An exposed strand lying beside a helix poses a mixed chemical problem: a binder must satisfy backbone hydrogen-bonding groups, cover hydrophobic side chains and accommodate nearby charges. Here the site belongs to an ATP-binding protein from Chloroflexota, possibly one domain of it, and the binder is a nanobody. All structures and binding outcomes below are model predictions, not measurements.

Target: MKSLTLRYSGATVRDLNDIREFLESAILNLGGDENIAGDLVLAANEAVTNSLLHGYGDQPGAVSLCVETEGEDLLVRLLDSAPPFDPTTVPPPDINRPLEERPLGGLGVHMMRQLTDELVYRATDDNRNELTFIKRGVLSPVQ

Starting nanobody: EVQLVESGGGVVQPGGSLRLSCVASRIDISSDEVAWYRQTPGNQRDWLATISSDDDAAYADSVKGRFTVSRDNAKNTVYLQMNSLRPEDTALYYCRDLDDDYWGQGTLVTVSS

Predicted starting complex, target first:
Amino acid sequence: MKSLTLRYSGATVRDLNDIREFLESAILNLGGDENIAGDLVLAANEAVTNSLLHGYGDQPGAVSLCVETEGEDLLVRLLDSAPPFDPTTVPPPDINRPLEERPLGGLGVHMMRQLTDELVYRATDDNRNELTFIKRGVLSPVQ
Amino acid sequence: EVQLVESGGGVVQPGGSLRLSCVASRIDISSDEVAWYRQTPGNQRDWLATISSDDDAAYADSVKGRFTVSRDNAKNTVYLQMNSLRPEDTALYYCRDLDDDYWGQGTLVTVSS
């Protein structure tokens, strides 16, 4: 098992570019290809943006990102200390509504599900949100 | 008291190289993730590179291919090798132990012609 971590005690939207660069570099270094990196970065970026803009209400907030390998699987874990919110409970968007009438965030969670094989939420023992993005069977067997 | 001490900064011409060291005392960083950041006046600290306990690394786009992070666990030290330095690399450079959230005091790098 391998992992790489980026941690902020007070992240803001100004950190999003560095977060995307970290995720891409870590995913590629740990054996993901460019397509896997693109999917996971896009999914994780949406989740981090929601944490920073909606979870923390434009105040700096703690964010931790970890890219991990688990067998042939590649995982991205996002931890934040924002109020509890489980995005996996968000219903699919109503595609019959005009785009400007759809609730914010619904399209983002739908995209997270589309770009990953599994999306797992956990409230940690110390009251953090943990959201895990999983791509299964994307790594070469360990040599 | 736990300390991380950066060293190796200095004045160098564009295209030059420097190696920064981050030496830990009263804490063992051999199993820790360690990151390098830099800061210019009036700005927040920018992430540059992270090295894992297994020597895997990630880099910011601005330094990829030019900077290399490494460690020597026998010396309780993490290095940042900086090659092909540019004037925009002029900054105060910090190491950070991510496991226990300690910062060093920084070492200054000046790249000027």

Numbering is sequential along each chain, not an antibody scheme. Each variant is built on and compared with the reference, the best design so far, initially the starting nanobody.

## Variant 1: Y59R

The binder's Tyr59, in CDR2, hydrogen-bonds through its backbone to Ser25 on the target helix. Arginine here is predicted to weaken binding greatly, and no reliable pose emerges. Arginine could make the same backbone bond, so the side chain probably matters in another way.

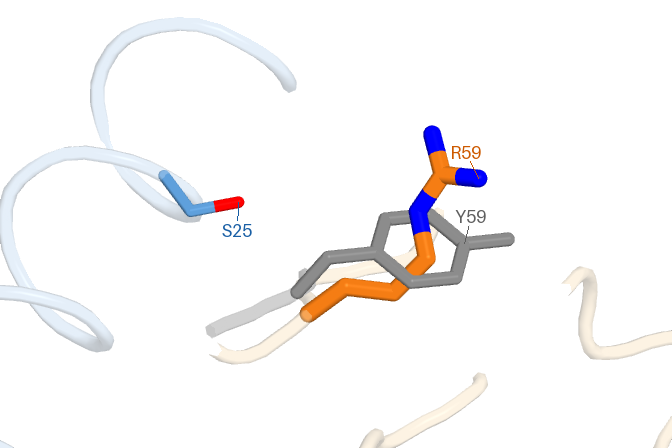
Y59R beside target Ser25, with the old side chain gray, the new one orange and target residues blue. The close-ups each come from a single predicted structure, whose polar contacts are dashed; the discussion ignores those that don't recur across predictions.

## Variant 2: E33Y

In CDR1, Glu33 packs against target Leu4 and Thr5 and hydrogen-bonds to Thr5, including its backbone. With tyrosine, predicted affinity is far lower and the binder's placement is uncertain. The ring may be too bulky this close to the strand.

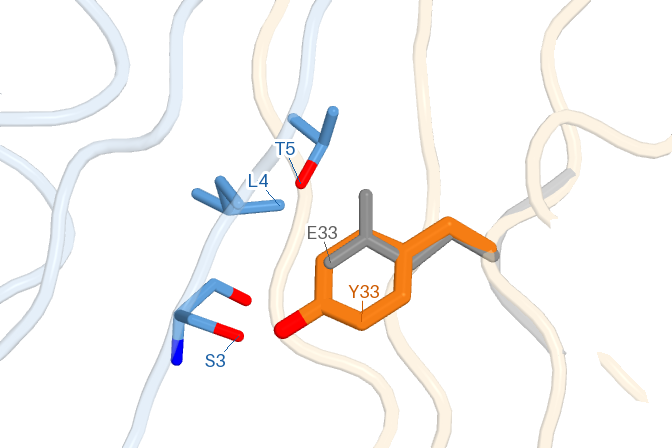
E33Y, overlaid on the earlier pose, near target Ser3, Leu4 and Thr5.

## Variant 3: D32N+S52D+A57P+D99E

Binder Ser52 packs on target Leu4, and the Ala57 backbone hydrogen-bonds to target Asn29. Of the binder's aspartates, Asp32 has no stable contact and Asp99 grazes target Arg7. The combination is predicted to weaken binding sharply, leaving no dependable pose. Proline could distort CDR2, or a charge could sit poorly against Leu4, but neither effect is isolated.

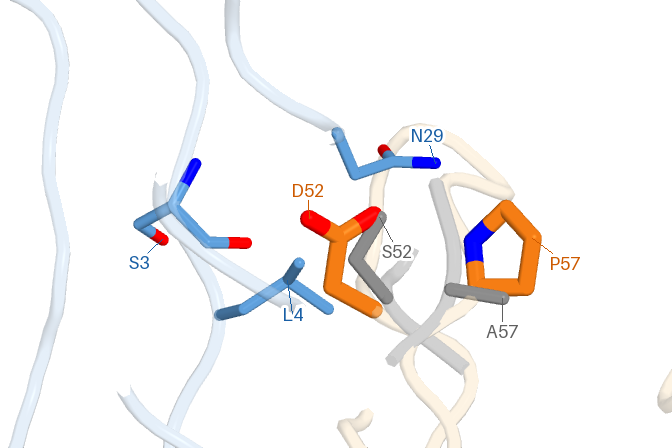
A57P and S52D, overlaid on the earlier pose, with target Ser3, Leu4 and Asn29.

## Variant 4: Y59S

Serine replaces binder Tyr59, the backbone partner of target Ser25. Predicted affinity is lower, and the model settles on no arrangement. A hydroxyl alone apparently cannot stand in for the largely hydrophobic tyrosine.

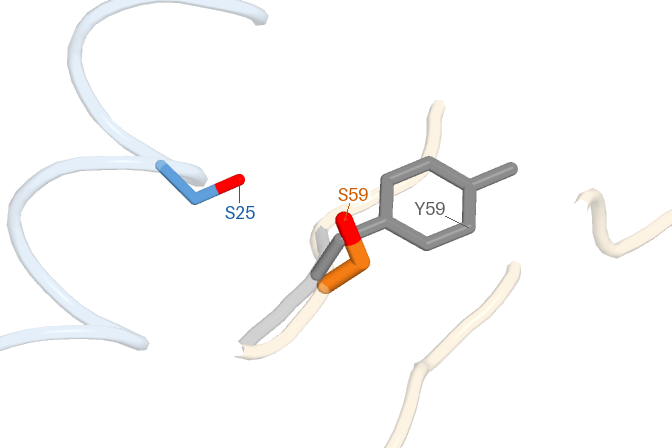
Y59S next to target Ser25.

## Variant 5: Y59K

The same tyrosine, bonded by its backbone to target Ser25, becomes lysine. This is predicted to weaken binding greatly, again without a trustworthy pose. Together with arginine, it suggests that positive charge is especially unwelcome here.

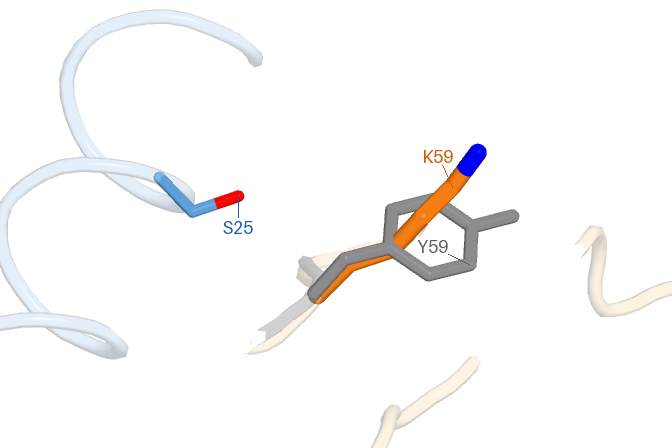
Y59K, overlaid on the earlier pose, beside target Ser25.

## Variant 6: L98P

Leu98 in CDR3 rests on target Thr5 and makes a backbone hydrogen bond to target Arg7. Predicted affinity is much lower with proline, and docking is unresolved. Proline lacks an amide hydrogen and restricts the backbone, which could disrupt pairing with the strand.

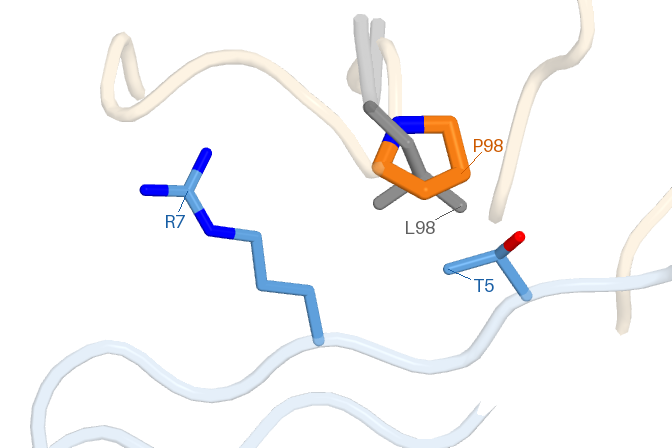
L98P near target Thr5 and Arg7.

## Variant 7: E33M+D56N+R96I+L98G

Binder Glu33, Arg96 and Leu98 hold the target strand between Leu4 and Arg7, while binder Asp56 forms a salt bridge with target Lys2 and packs on Leu4 and Leu30. Replacing them together is predicted to weaken binding severely. No convincing complex forms in the model, perhaps because several polar contacts go at once.

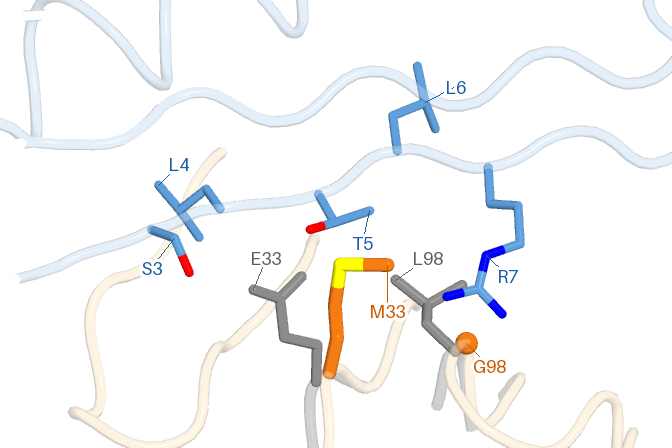
E33M and L98G, overlaid on the earlier pose, along target Ser3 to Arg7.

## Variant 8: E33I+A58I+Y59Q+R96E

Binder Glu33 and Arg96 hydrogen-bond to the target strand. On the target helix, the binder's Ala58 nestles against Phe22, Ser25 and Ala26, and its Tyr59 bonds to Ser25. Predicted affinity is far lower, with no clear binding mode. Isoleucine may overfill the alanine's space, though any of these substitutions could be responsible.

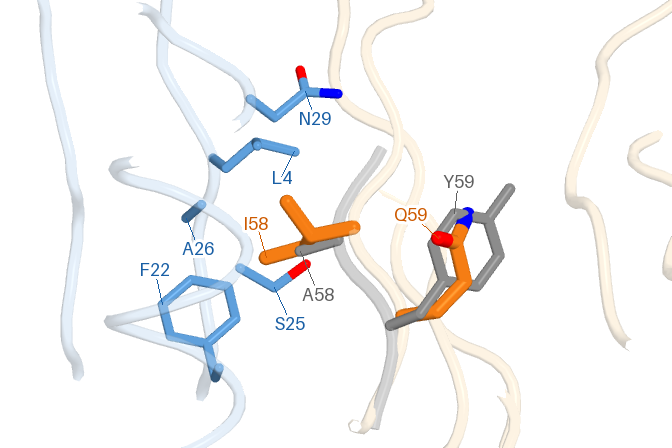
A58I and Y59Q, overlaid on the earlier pose, with target Leu4, Phe22, Ser25, Ala26 and Asn29.

## Variant 9: Y59H

Histidine puts a smaller, more polar ring in place of binder Tyr59, whose backbone meets target Ser25. The substitution is predicted to weaken binding, and the pose is uncertain. Aromatic character alone seems insufficient.

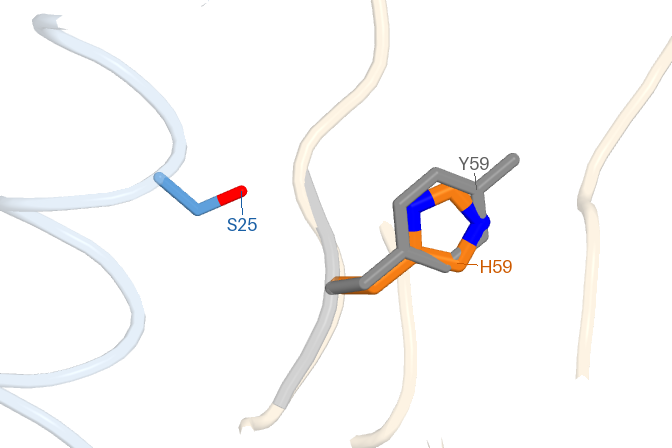
Y59H beside target Ser25.

## Variant 10: D54I

Asp54 in CDR2 only brushes target Met1. With isoleucine, predicted affinity is much lower and no reliable placement is found. So faint a contact does not explain this; the loop itself may need a small polar residue.

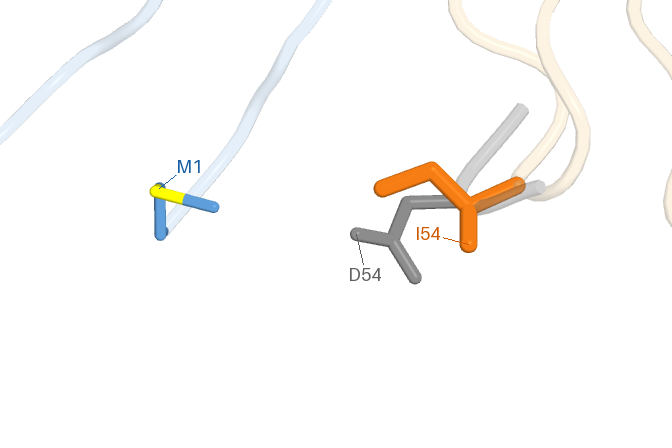
D54I near target Met1.

## Variant 11: E33N

Asparagine replaces binder Glu33, which packs on target Leu4 and Thr5 and bonds to both the side chain and backbone of Thr5. This is predicted to strengthen binding, and the variant becomes the reference. Asn33 keeps the packing on Thr5 and the bond to its backbone, while binder Trp47 gains contact with target Glu21. A short, neutral amide probably satisfies the strand without the cost of burying a charge.

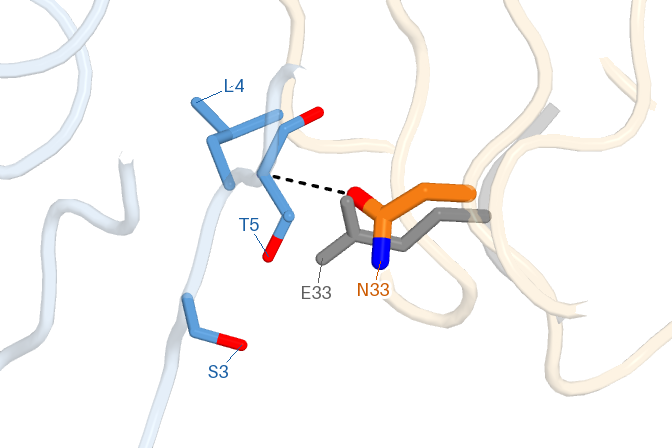
E33N with target Ser3, Leu4 and Thr5.

## Variant 12: D56G

In the new reference, binder Asp56 packs on target Leu4 and Leu30. Glycine gives lower predicted affinity. It barely reaches Leu4 and leaves Leu30, so lost packing is a plausible cause.

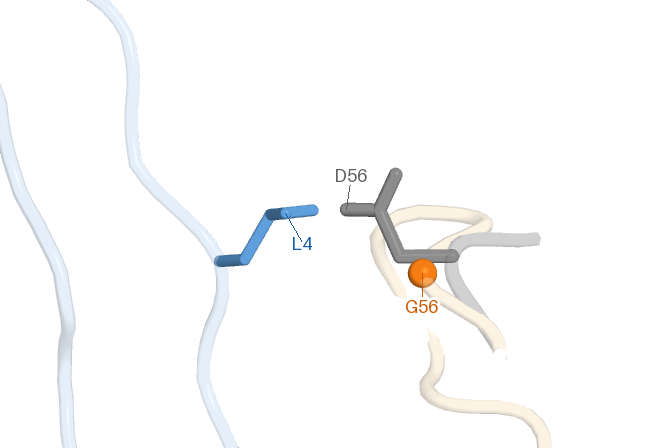
D56G near target Leu4, with the earlier binder overlaid on the new pose.

## Variant 13: D54W

Binder Asp54 lies in light contact with target Met1 and Lys2. Tryptophan is predicted to weaken binding greatly, and the model cannot place the binder with confidence. As with isoleucine, hydrophobic bulk seems ill suited to this loop position.

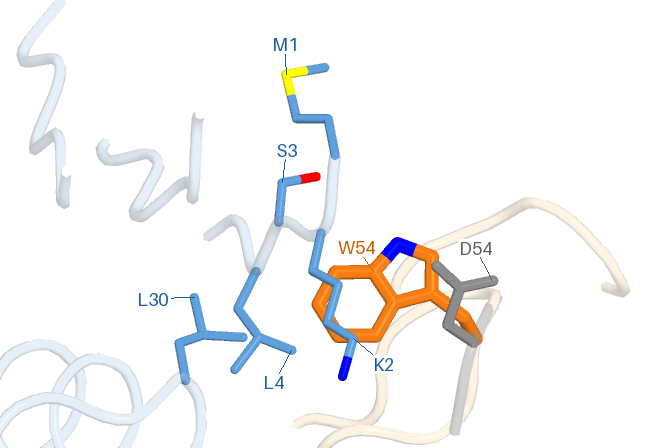
D54W among target Met1, Lys2, Ser3, Leu4 and Leu30.

## Variant 14: S52N+D56G+Y59V+D100N

Binder Ser52 and Asp56 both pack on target Leu4, with Asp56 also reaching Leu30. Binder Tyr59 bonds to target Ser25, and binder Asp100 has no lasting contact. Predicted affinity is higher, making this the reference, with E33N retained.

Asn52 still packs on Leu4 and adds a hydrogen bond to the target's Ser3 backbone. Val59 preserves the Ser25 bond, Gly56 skims Leu4 and Asn29, and Asn100 remains unengaged. Binder Tyr37, Asp54 and Leu98 gain packing on target Leu6, Lys2 and Arg7, respectively. Since D56G alone is unfavorable, the other substitutions presumably offset it or change its context. The new strand bond may help, and valine may supply hydrophobic character that the polar replacements lack, but neither is tested separately.

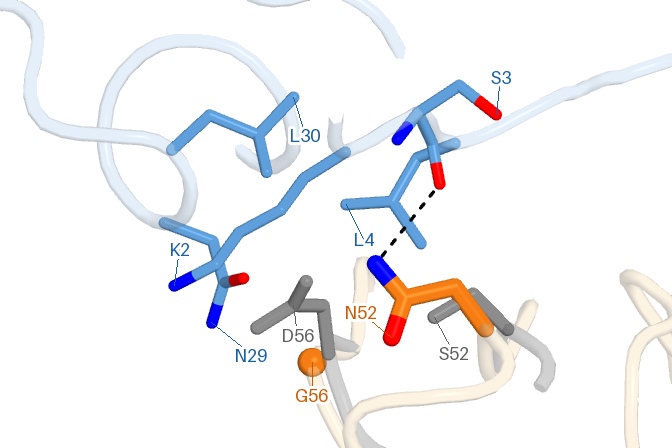
D56G and S52N with target Lys2, Ser3, Leu4, Asn29 and Leu30.

## Variant 15: G56L+R96G+L98Y+D99S

Binder Gly56 lightly touches target Leu4 and Asn29. In CDR3, Arg96 and Leu98 pack on and hydrogen-bond to target Arg7, Leu98 also covers Thr5, and Asp99 grazes Arg7. The set is predicted to weaken binding, so the reference stands.

Leu56 meets target Lys2, Tyr98 adds packing on Leu6, and binder Arg45 gains contacts with target Tyr8, Gly10 and Asp15. However, Gly96 and Ser99 make no stable contact, and binder Tyr37 and Thr50 lose their hydrogen bonds to the strand backbone. These losses may outweigh the gains.

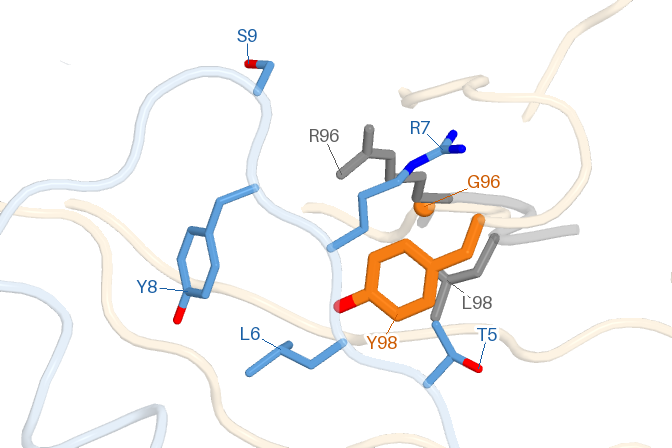
L98Y and R96G along target Thr5 to Ser9.

## What the target asks of a binder

The best design overall is variant 14, carrying E33N+S52N+D56G+Y59V+D100N. Its predicted affinity is far higher than the starting nanobody's, and its interface is modelled with moderate confidence.

Final nanobody: EVQLVESGGGVVQPGGSLRLSCVASRIDISSDNVAWYRQTPGNQRDWLATINSDDGAAVADSVKGRFTVSRDNAKNTVYLQMNSLRPEDTALYYCRDLDNDYWGQGTLVTVSS

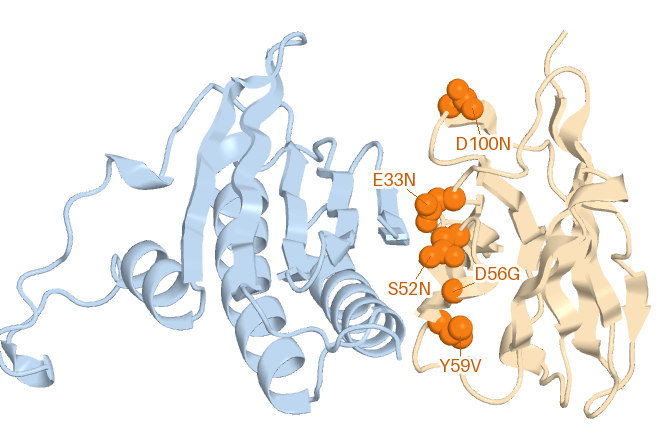
The final complex, with the target pale blue, the binder pale orange and side chains that differ from the start as orange spheres.

The predictions favor a binder that hydrogen-bonds to the target's strand backbone at Ser3, Thr5 and Arg7. Short, neutral amides at binder positions 33 and 52 fit this role, supported by Tyr37, Thr50 and Arg96, with Leu98 packed alongside. Binder Trp47 covers target Leu6 and Phe22, and the small Ala58 sits against the helix. Backbone bonds from binder positions 57, 59 and 61 reach target Asn29, Ser25 and Glu21, with tyrosine or valine tolerated at 59.

The predictions disfavor positive or small polar side chains at binder position 59, tyrosine at 33, hydrophobic bulk at 54, proline at 98 and glycine at 56 on its own. They also caution against trading strand hydrogen bonds for contacts elsewhere.